# Mutating a minibinder against AF_1993

The target is the uncharacterized protein AF_1993 from Archaeoglobus fulgidus.

Target sequence: NYYYEANYDKELVAYDEGVFNDRVHFTSELLGPGTYRIIAGGTGIVEDIEIIDRSGNVVAKHEDTTNLLYGSSNSFVVRVNYAPPNPGEEYEATIEIYRYVEK

Starting binder sequence: SKVRITIKIEADSPEEAKKLLEEILKFALELARKLGYTVRYRIKIEDGTIEIEIFVEAEDPEVAREFAKKIEQLAREIADQMGVKVEITIEVE

Modelled complex:
């Protein structure tokens, strides 16, 4: 969002892209406490964005957005699940994760 | 035990909404730090509104509920002082 970004700097902490024809997921490194923007894109279906705690438990699942603004007071892992738009169809998947820092 | 606090902020300006959001989040994070709890949050920004969902997990459900009530009380107090409308929902899981 424009106003939020105008008051904070962002640091890219994860990026990946690829071409697939089956279900795949992206799993981030362990991210430290803070506020993050998670942007999942491409030509396939983004089924959900999951938040995983340090113990490996899924603590949140977001099915309603591909541009998630999320934060935690503890460390966590992001997992994004992708699917082809039609069975076996080739698709592109992308992921960008930014951490917000105060200016 | 998990508690979700949803605060929808309707302010005359984006700056007022952002200020209230920052005060609420600062308080929630500090309170969680003092009590040793993890706080997670999701922020949704639309024209004229900011919504924050705050998630708290505590071993004792009574403690989680008290945490949520303290956040609600603070949010309503600051919103009243600023003349900003808020809608607050607390859900226990």
């Amino acid at each position: 969002n424009y106003y939020y970004e105008a008051n904070y700097d962002k640091e890219l902490v994860a990026y990946d892209e690829g071409v697939f024809n089956d279900r795949v997921h992206f799993t981030s490194e362990l991210l430290g406490p803070g506020t993050y923007r998670i942007i999942a894109g491409g030509t396939g279906i983004v089924e959900d964005i999951e938040i995983i705690d340090r113990s490996g438990n899924v603590v949140a699942k977001h099915e309603d957005t591909t541009n998630l603004l999320y934060g935690s007071s503890n460390s966590f892992v992001v997992r994004v699940n992708y699917a082809p738009p039609n069975p076996g169809e080739e698709y592109e998947a992308t992921i960008e994760i930014y951490r917000y820092v105060e200016k | 035990s998990k508690v979700r606090i949803t605060i929808k902020i309707e302010a005359d300006s984006p700056e007022e909404a952002k200020k209230l959001l920052e005060e609420i989040l600062k308080f929630a994070l500090e309170l969680a730090r003092k009590l040793g709890y993890t706080v997670r949050y999701r922020i949704k920004i639309e024209d004229g509104t900011i919504e924050i969902e705050i998630f708290v997990e505590a071993e004792d459900p009574e403690v989680a509920r008290e945490f949520a009530k303290k956040i609600e009380q603070l949010a309503r107090e600051i919103a009243d002082q600023m003349g900003v409308k808020v809608e607050i929902t607390i859900e226990v899981e």

All structures and effects on binding described here are computational predictions, not measurements.

## Strand 2 and the loop leading into it

The first mutant is Y37I+E53L. In the binder, loop residue Tyr37 only grazes the target's Ser73, and Glu53 on strand 3 has no consistent contact with the target.

Predicted affinity increases slightly, and both mutations are carried forward. Ile37 still just brushes Ser73, and Leu53 stays off the interface. Elsewhere, binder Glu22 now packs against target Tyr8 and binder Val39 gains a backbone hydrogen bond to target Ser72, while binder Ile45 loses contact with target Asn1. The benefit may come from a small shift in how the binder sits, and cannot be assigned to either mutation alone.

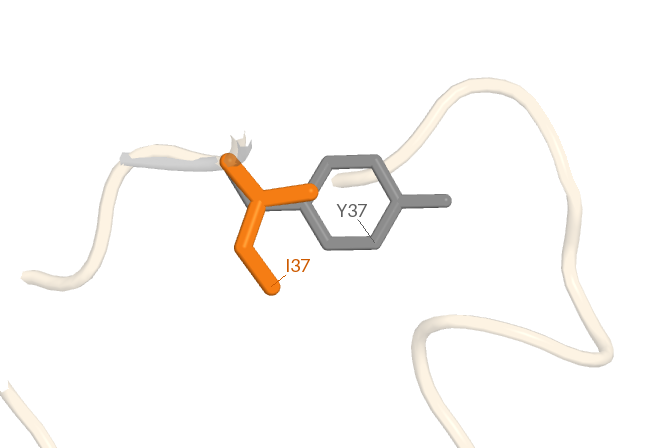
Y37I is shown with the old side chain in gray and the new one in orange; target residues are blue in close-ups, but none is near enough to appear here. These views use one predicted model apiece and draw its polar contacts as dashes; some don't hold up in repeat predictions, and the text doesn't count them.

I43M changes a strand 2 residue. Binder Ile43 pairs with target Leu69 through a backbone-to-backbone hydrogen bond and also packs against it.

The mutation is predicted to weaken binding relative to the best design so far, so Ile43 stays. Met43 keeps both interactions and even reaches target Tyr4, and binder Arg40 gains a hydrogen bond to target Tyr70. However, the newly gained Glu22 and Val39 contacts disappear, and binder Glu22 lies near the like-charged target Glu102. Isoleucine branches at its beta carbon and suits strands well, so the more flexible methionine may hold this pairing less favorably.

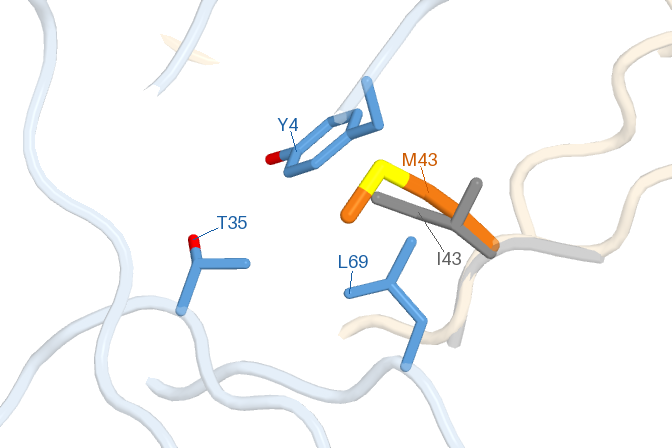
I43M is shown with target Tyr4, Thr35 and Leu69.

K44T+L53E replaces binder Lys44, a strand 2 residue in marginal contact with target Asp64, and returns the noncontacting Leu53 to glutamate.

Computed binding is essentially unchanged, and the mutant is not kept. Neither Thr44 nor Glu53 makes a lasting contact with the target. Despite the opposite charges, the glancing approach of Lys44 to Asp64 probably contributes little.

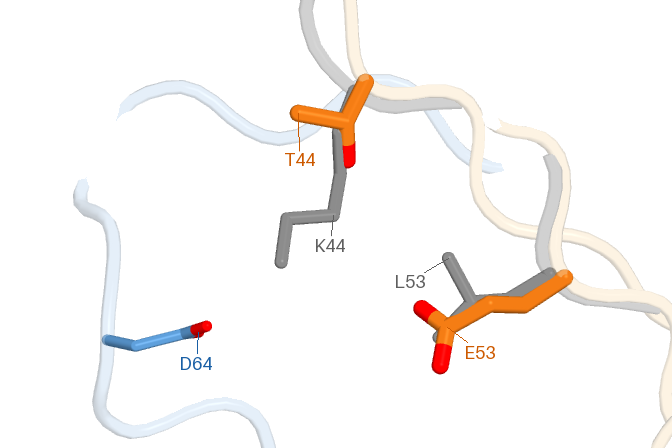
K44T+L53E is shown with target Asp64.

## Helix 1 and strand 3 around the interface

A32S+L53E puts a hydroxyl group on helix 1 and again restores glutamate on strand 3. Neither Ala32 nor Leu53 of the binder engages the target.

Predicted affinity stays about level, leaving the best design so far in place. Ser32 lightly touches target Ser73. Binder Lys18 gains hydrogen bonds to target Tyr3 and Tyr8, and binder Tyr41 gains one to the backbone of target Gly34. In exchange, binder Pro14 loses its contact with Tyr3, and binder Glu22 lets go of Tyr8. These gains and losses plausibly cancel.

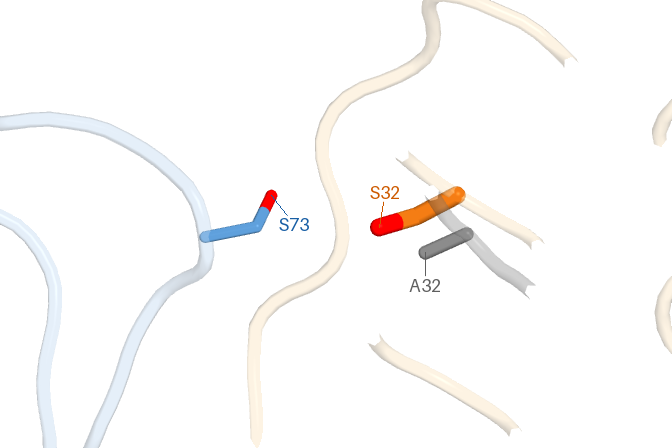
A32S is shown beside target Ser73.

L53E+I54L alters neighboring residues on the binder's strand 3, where neither Leu53 nor Ile54 has a stable target contact.

This mutant is expected to be a slightly stronger binder and becomes the best design so far, now differing from the start by Y37I+I54L. Both new residues remain off the interface. Binder Ile45 gains packing against target Tyr4, while binder Val39 loses its bond to target Ser72. Leu54 may subtly adjust the binder's own packing, although its effect is not isolated.

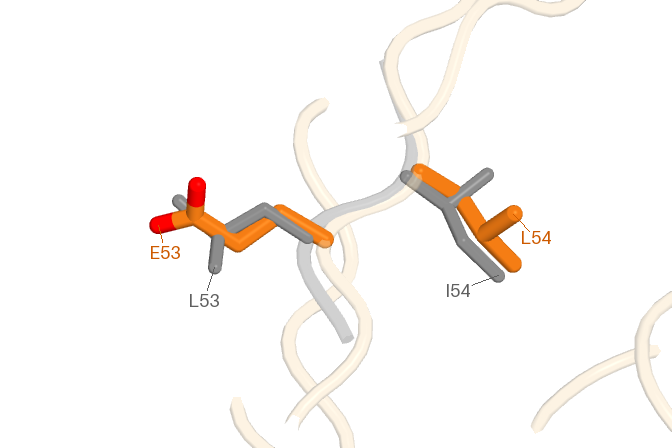
L53E+I54L is shown, with no target residue close enough to draw.

L54I+E57I restores isoleucine at binder position 54 and replaces an acidic residue farther along strand 3. Leu54 and Glu57 both lie outside the contact surface.

Computed binding goes down, and the mutant is dropped. Neither isoleucine engages the target and the other contacts are unchanged, so the contacts do not explain the decline.

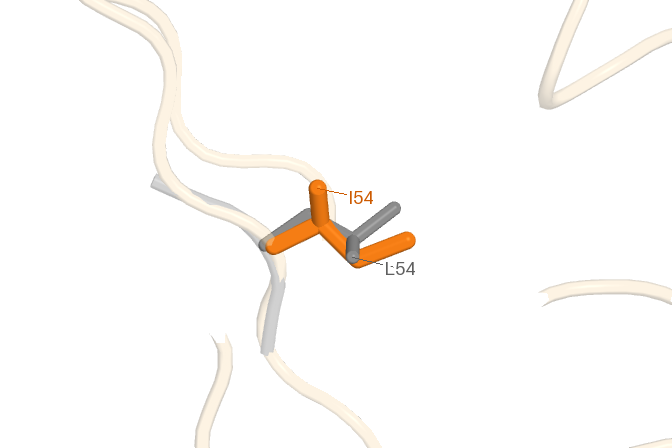
L54I is shown, with no target residue within drawing range.

L25M+L54I combines the same reversion with a mutation in helix 1. Like Leu54, binder Leu25 makes no regular contact with the target.

The pair is predicted to weaken binding and is not carried forward. The new side chains find no target partner, but binder Leu29 loses its packing against target Ser73, as does binder Ile45 against target Tyr4. Changes within the binder's fold may be displacing residues that do meet the target.

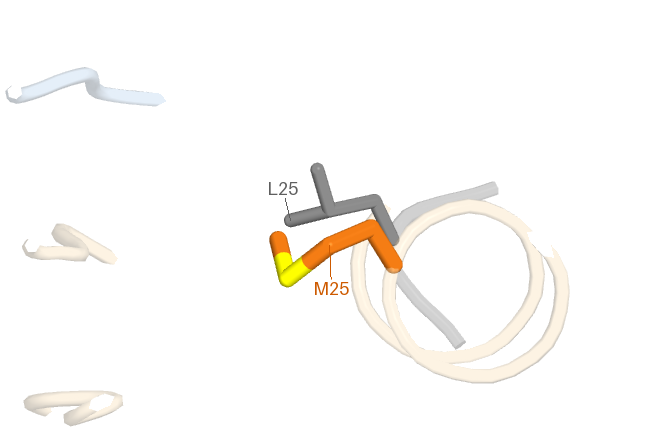
L25M is shown, with no target residue near enough to include.

In E15L+L54I, the reversion of the noncontacting Leu54 accompanies the replacement of binder Glu15, a helix 1 residue that skims target Tyr3.

Predicted affinity decreases slightly, so both mutations are discarded. Neither Leu15 nor Ile54 settles against the target. Leucine can pack well on a tyrosine ring, but position 15 seems poorly placed for that, and either mutation could account for the small loss.

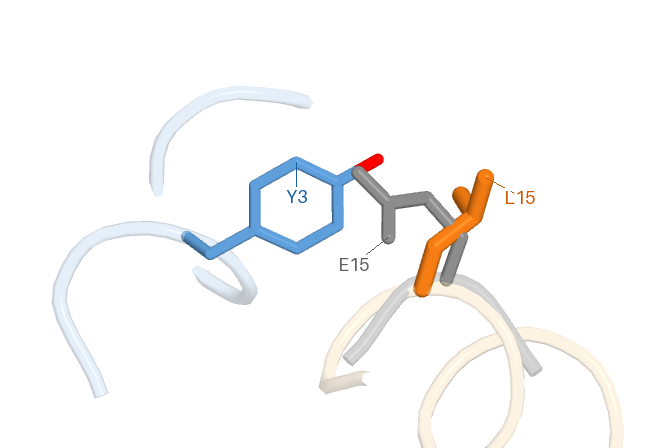
E15L is shown with target Tyr3.

## The contact face of helix 1 and the surrounding fold

K18L+L29F changes two helix 1 residues. Binder Lys18 rests against Asn7 in a target helix, and binder Leu29 rests against Ser73 in a target loop.

Computed binding goes up, and this mutant becomes the best design so far. Leu18 packs against target Tyr4 and Tyr8 as well as Asn7, while Phe29 covers target Ser72 as well as Ser73. Leucine probably suits the tyrosine-rich patch because it offers nonpolar surface without a charge to bury, and the broad phenylalanine ring may lie well across the small serines. How the gain divides between them is unknown.

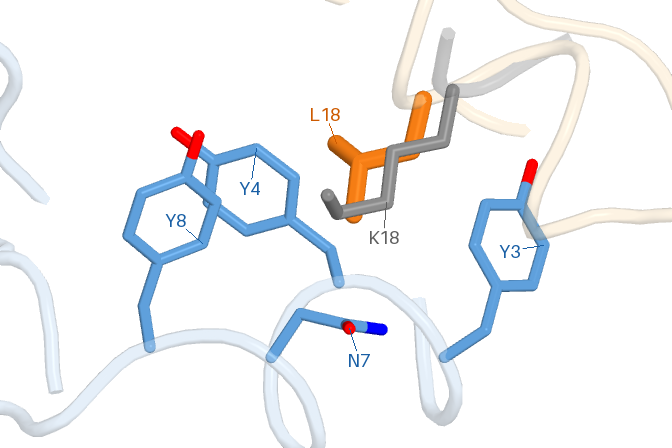
K18L is shown among target Tyr3, Tyr4, Asn7 and Tyr8.

I50F introduces an aromatic ring on strand 3, where binder Ile50 has no persistent target contact.

Predicted affinity hardly moves, and Ile50 is retained. Phe50 does not establish a contact either. Binder Arg40 loses its hydrogen bonds to target Tyr70 and the backbone of target Val59, and binder Ile45 loses contact with target Asn1, which suggests that these particular interactions are not decisive.

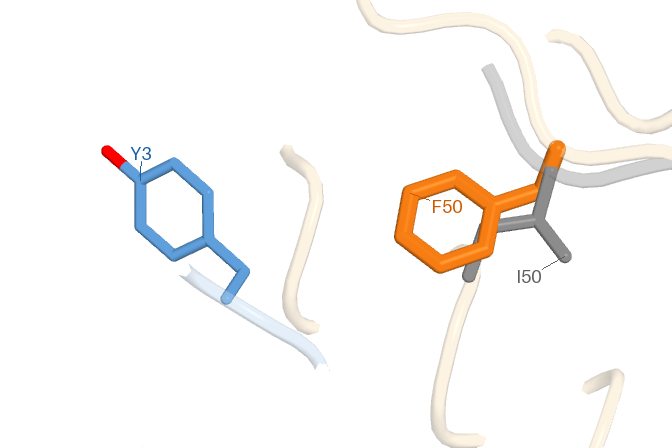
I50F is shown with target Tyr3.

L18K+F29Y+L54I restores two original binder residues and adds a hydroxyl to the ring at position 29. Beforehand, Leu18 contacts target Tyr4, Asn7 and Tyr8, Phe29 contacts target Ser72 and Ser73, and Leu54 is off the interface.

The mutant is expected to be a weaker binder and is set aside. Lys18 touches the same residues as leucine, so any cost there may reflect its charge more than its reach. Tyr29 hydrogen-bonds to the target backbone at Gly34 and Ser72 but packs only against Ser73. Binder Arg40 loses its hydrogen bonds, and binder Glu22 approaches target Glu102. The new polar bonds may not repay the cost of stripping water from the hydroxyl, though the mutations cannot be judged separately.

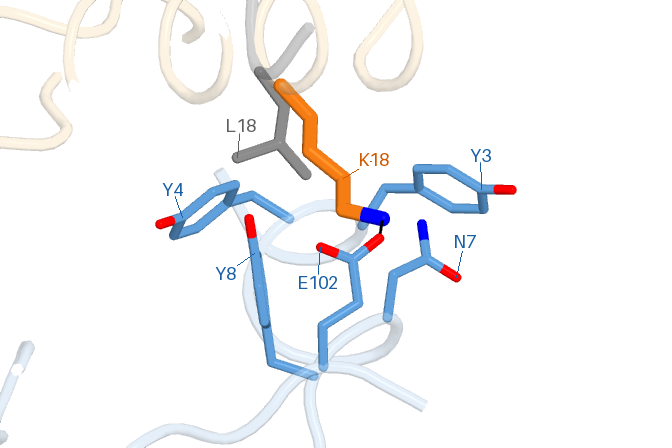
L18K is shown with target Tyr3, Tyr4, Asn7, Tyr8 and Glu102.

L18K+F29M+L54I places methionine where binder Phe29 covers the target serines. It again replaces Leu18 at the tyrosine patch and the noncontacting Leu54.

Predicted affinity decreases, and the best design so far stands. Met29 still packs against target Ser72 and Ser73, but Lys18 lies against target Tyr3 and Asn7, leaving Tyr4 and Tyr8. Binder Arg40 loses its hydrogen bonds, and binder Tyr41 loses its bond to target Gly34. Poorer nonpolar packing at position 18 and greater flexibility at position 29 are both possible causes.

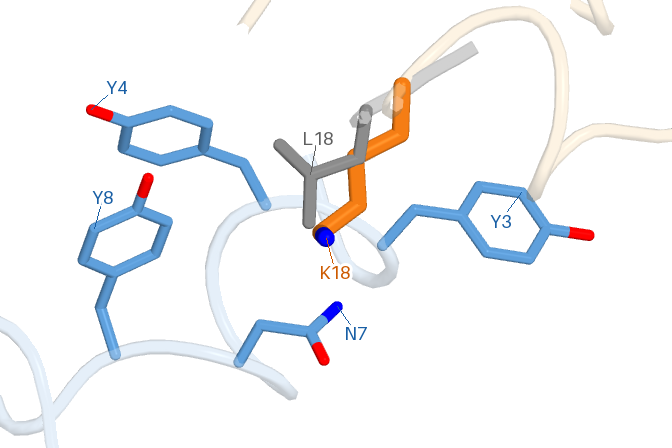
L18K is shown against target Tyr3, Tyr4, Asn7 and Tyr8.

L18K+F29W+L54I puts tryptophan in place of binder Phe29, over target Ser72 and Ser73. The same reversions remove Leu18 from the tyrosine patch and Leu54 from strand 3.

This combination is predicted to weaken binding and is not adopted. Trp29 keeps both serine contacts and extends to target Pro33 and Gly34, while Lys18 packs only against target Asn7. The same Arg40 and Tyr41 hydrogen bonds are lost. The wider footprint apparently cannot offset the other changes. Because the tyrosine, methionine and tryptophan mutants all carry L18K+L54I, their declines may stem from that shared pair.

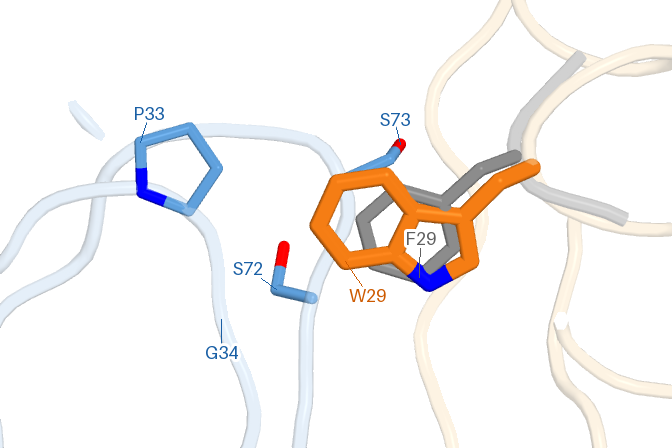
F29W is shown with target Pro33, Gly34, Ser72 and Ser73.

K19R+K26R+L54I swaps two helix 1 lysines for arginine and reverts position 54. None of the binder's Lys19, Lys26 and Leu54 is in sustained contact with the target.

Computed binding remains about the same, and the mutations are not kept. The new residues stay off the interface, while binder Val39 regains its bond to target Ser72 and binder Arg40 loses its hydrogen bonds. Charge-preserving swaps seem tolerated here, and L54I evidently does not always bring a predicted loss.

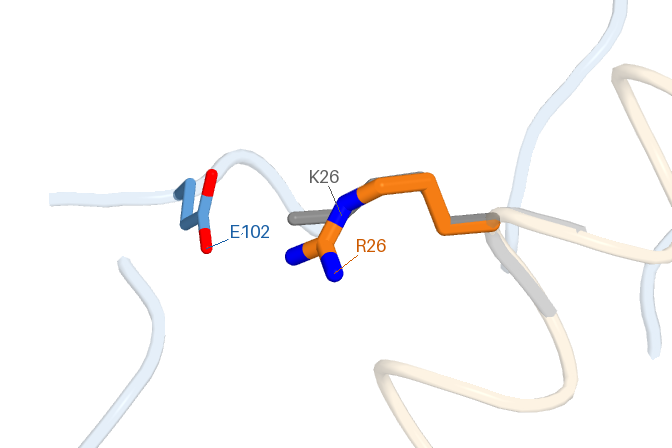
K26R is shown with target Glu102.

## The interface as a whole

The best design overall carries K18L+L29F+Y37I+I54L. It is predicted to bind far more strongly than the starting design, and its interface is modelled with confidence.

Final binder sequence: SKVRITIKIEADSPEEALKLLEEILKFAFELARKLGITVRYRIKIEDGTIEIELFVEAEDPEVAREFAKKIEQLAREIADQMGVKVEITIEVE

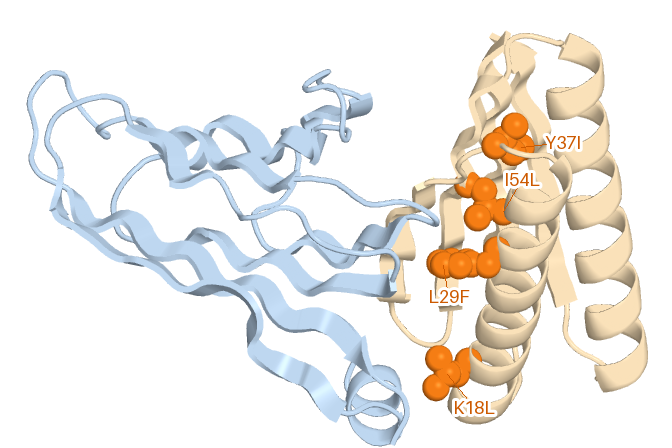
The final complex is shown with the target in pale blue, the binder in pale orange and the side chains that differ from the start as orange spheres.

The predictions favor a binder that pairs with the edge of a target strand, with the backbones of binder Val39, Tyr41 and Ile43 bonded to target Ser73, Gly71 and Leu69, respectively. At position 43, beta-branched isoleucine is preferred to methionine.

Polar and aromatic side chains line this pairing, although no mutant tests them. Binder Thr38 hydrogen-bonds to target Asn74, Arg40 to target Val59 and Tyr70, and Tyr41 to target Gly34 and Thr35. Binder Arg42 bonds to target His62 and forms a salt bridge with target Asp64.

On helix 1, the predictions favor nonpolar Leu18 against target Tyr4, Asn7 and Tyr8, together with aromatic Phe29 over target Ser72 and Ser73. Binder Pro14, Glu22 and Ile45 complete the contacts around the target's tyrosine patch. The predictions argue against restoring Lys18 and Ile54 while replacing Phe29, and against E15L, L25M or E57I in combination with L54I. They also caution against choosing a side chain only because it touches more of the target, since contacts elsewhere can be lost at the same time.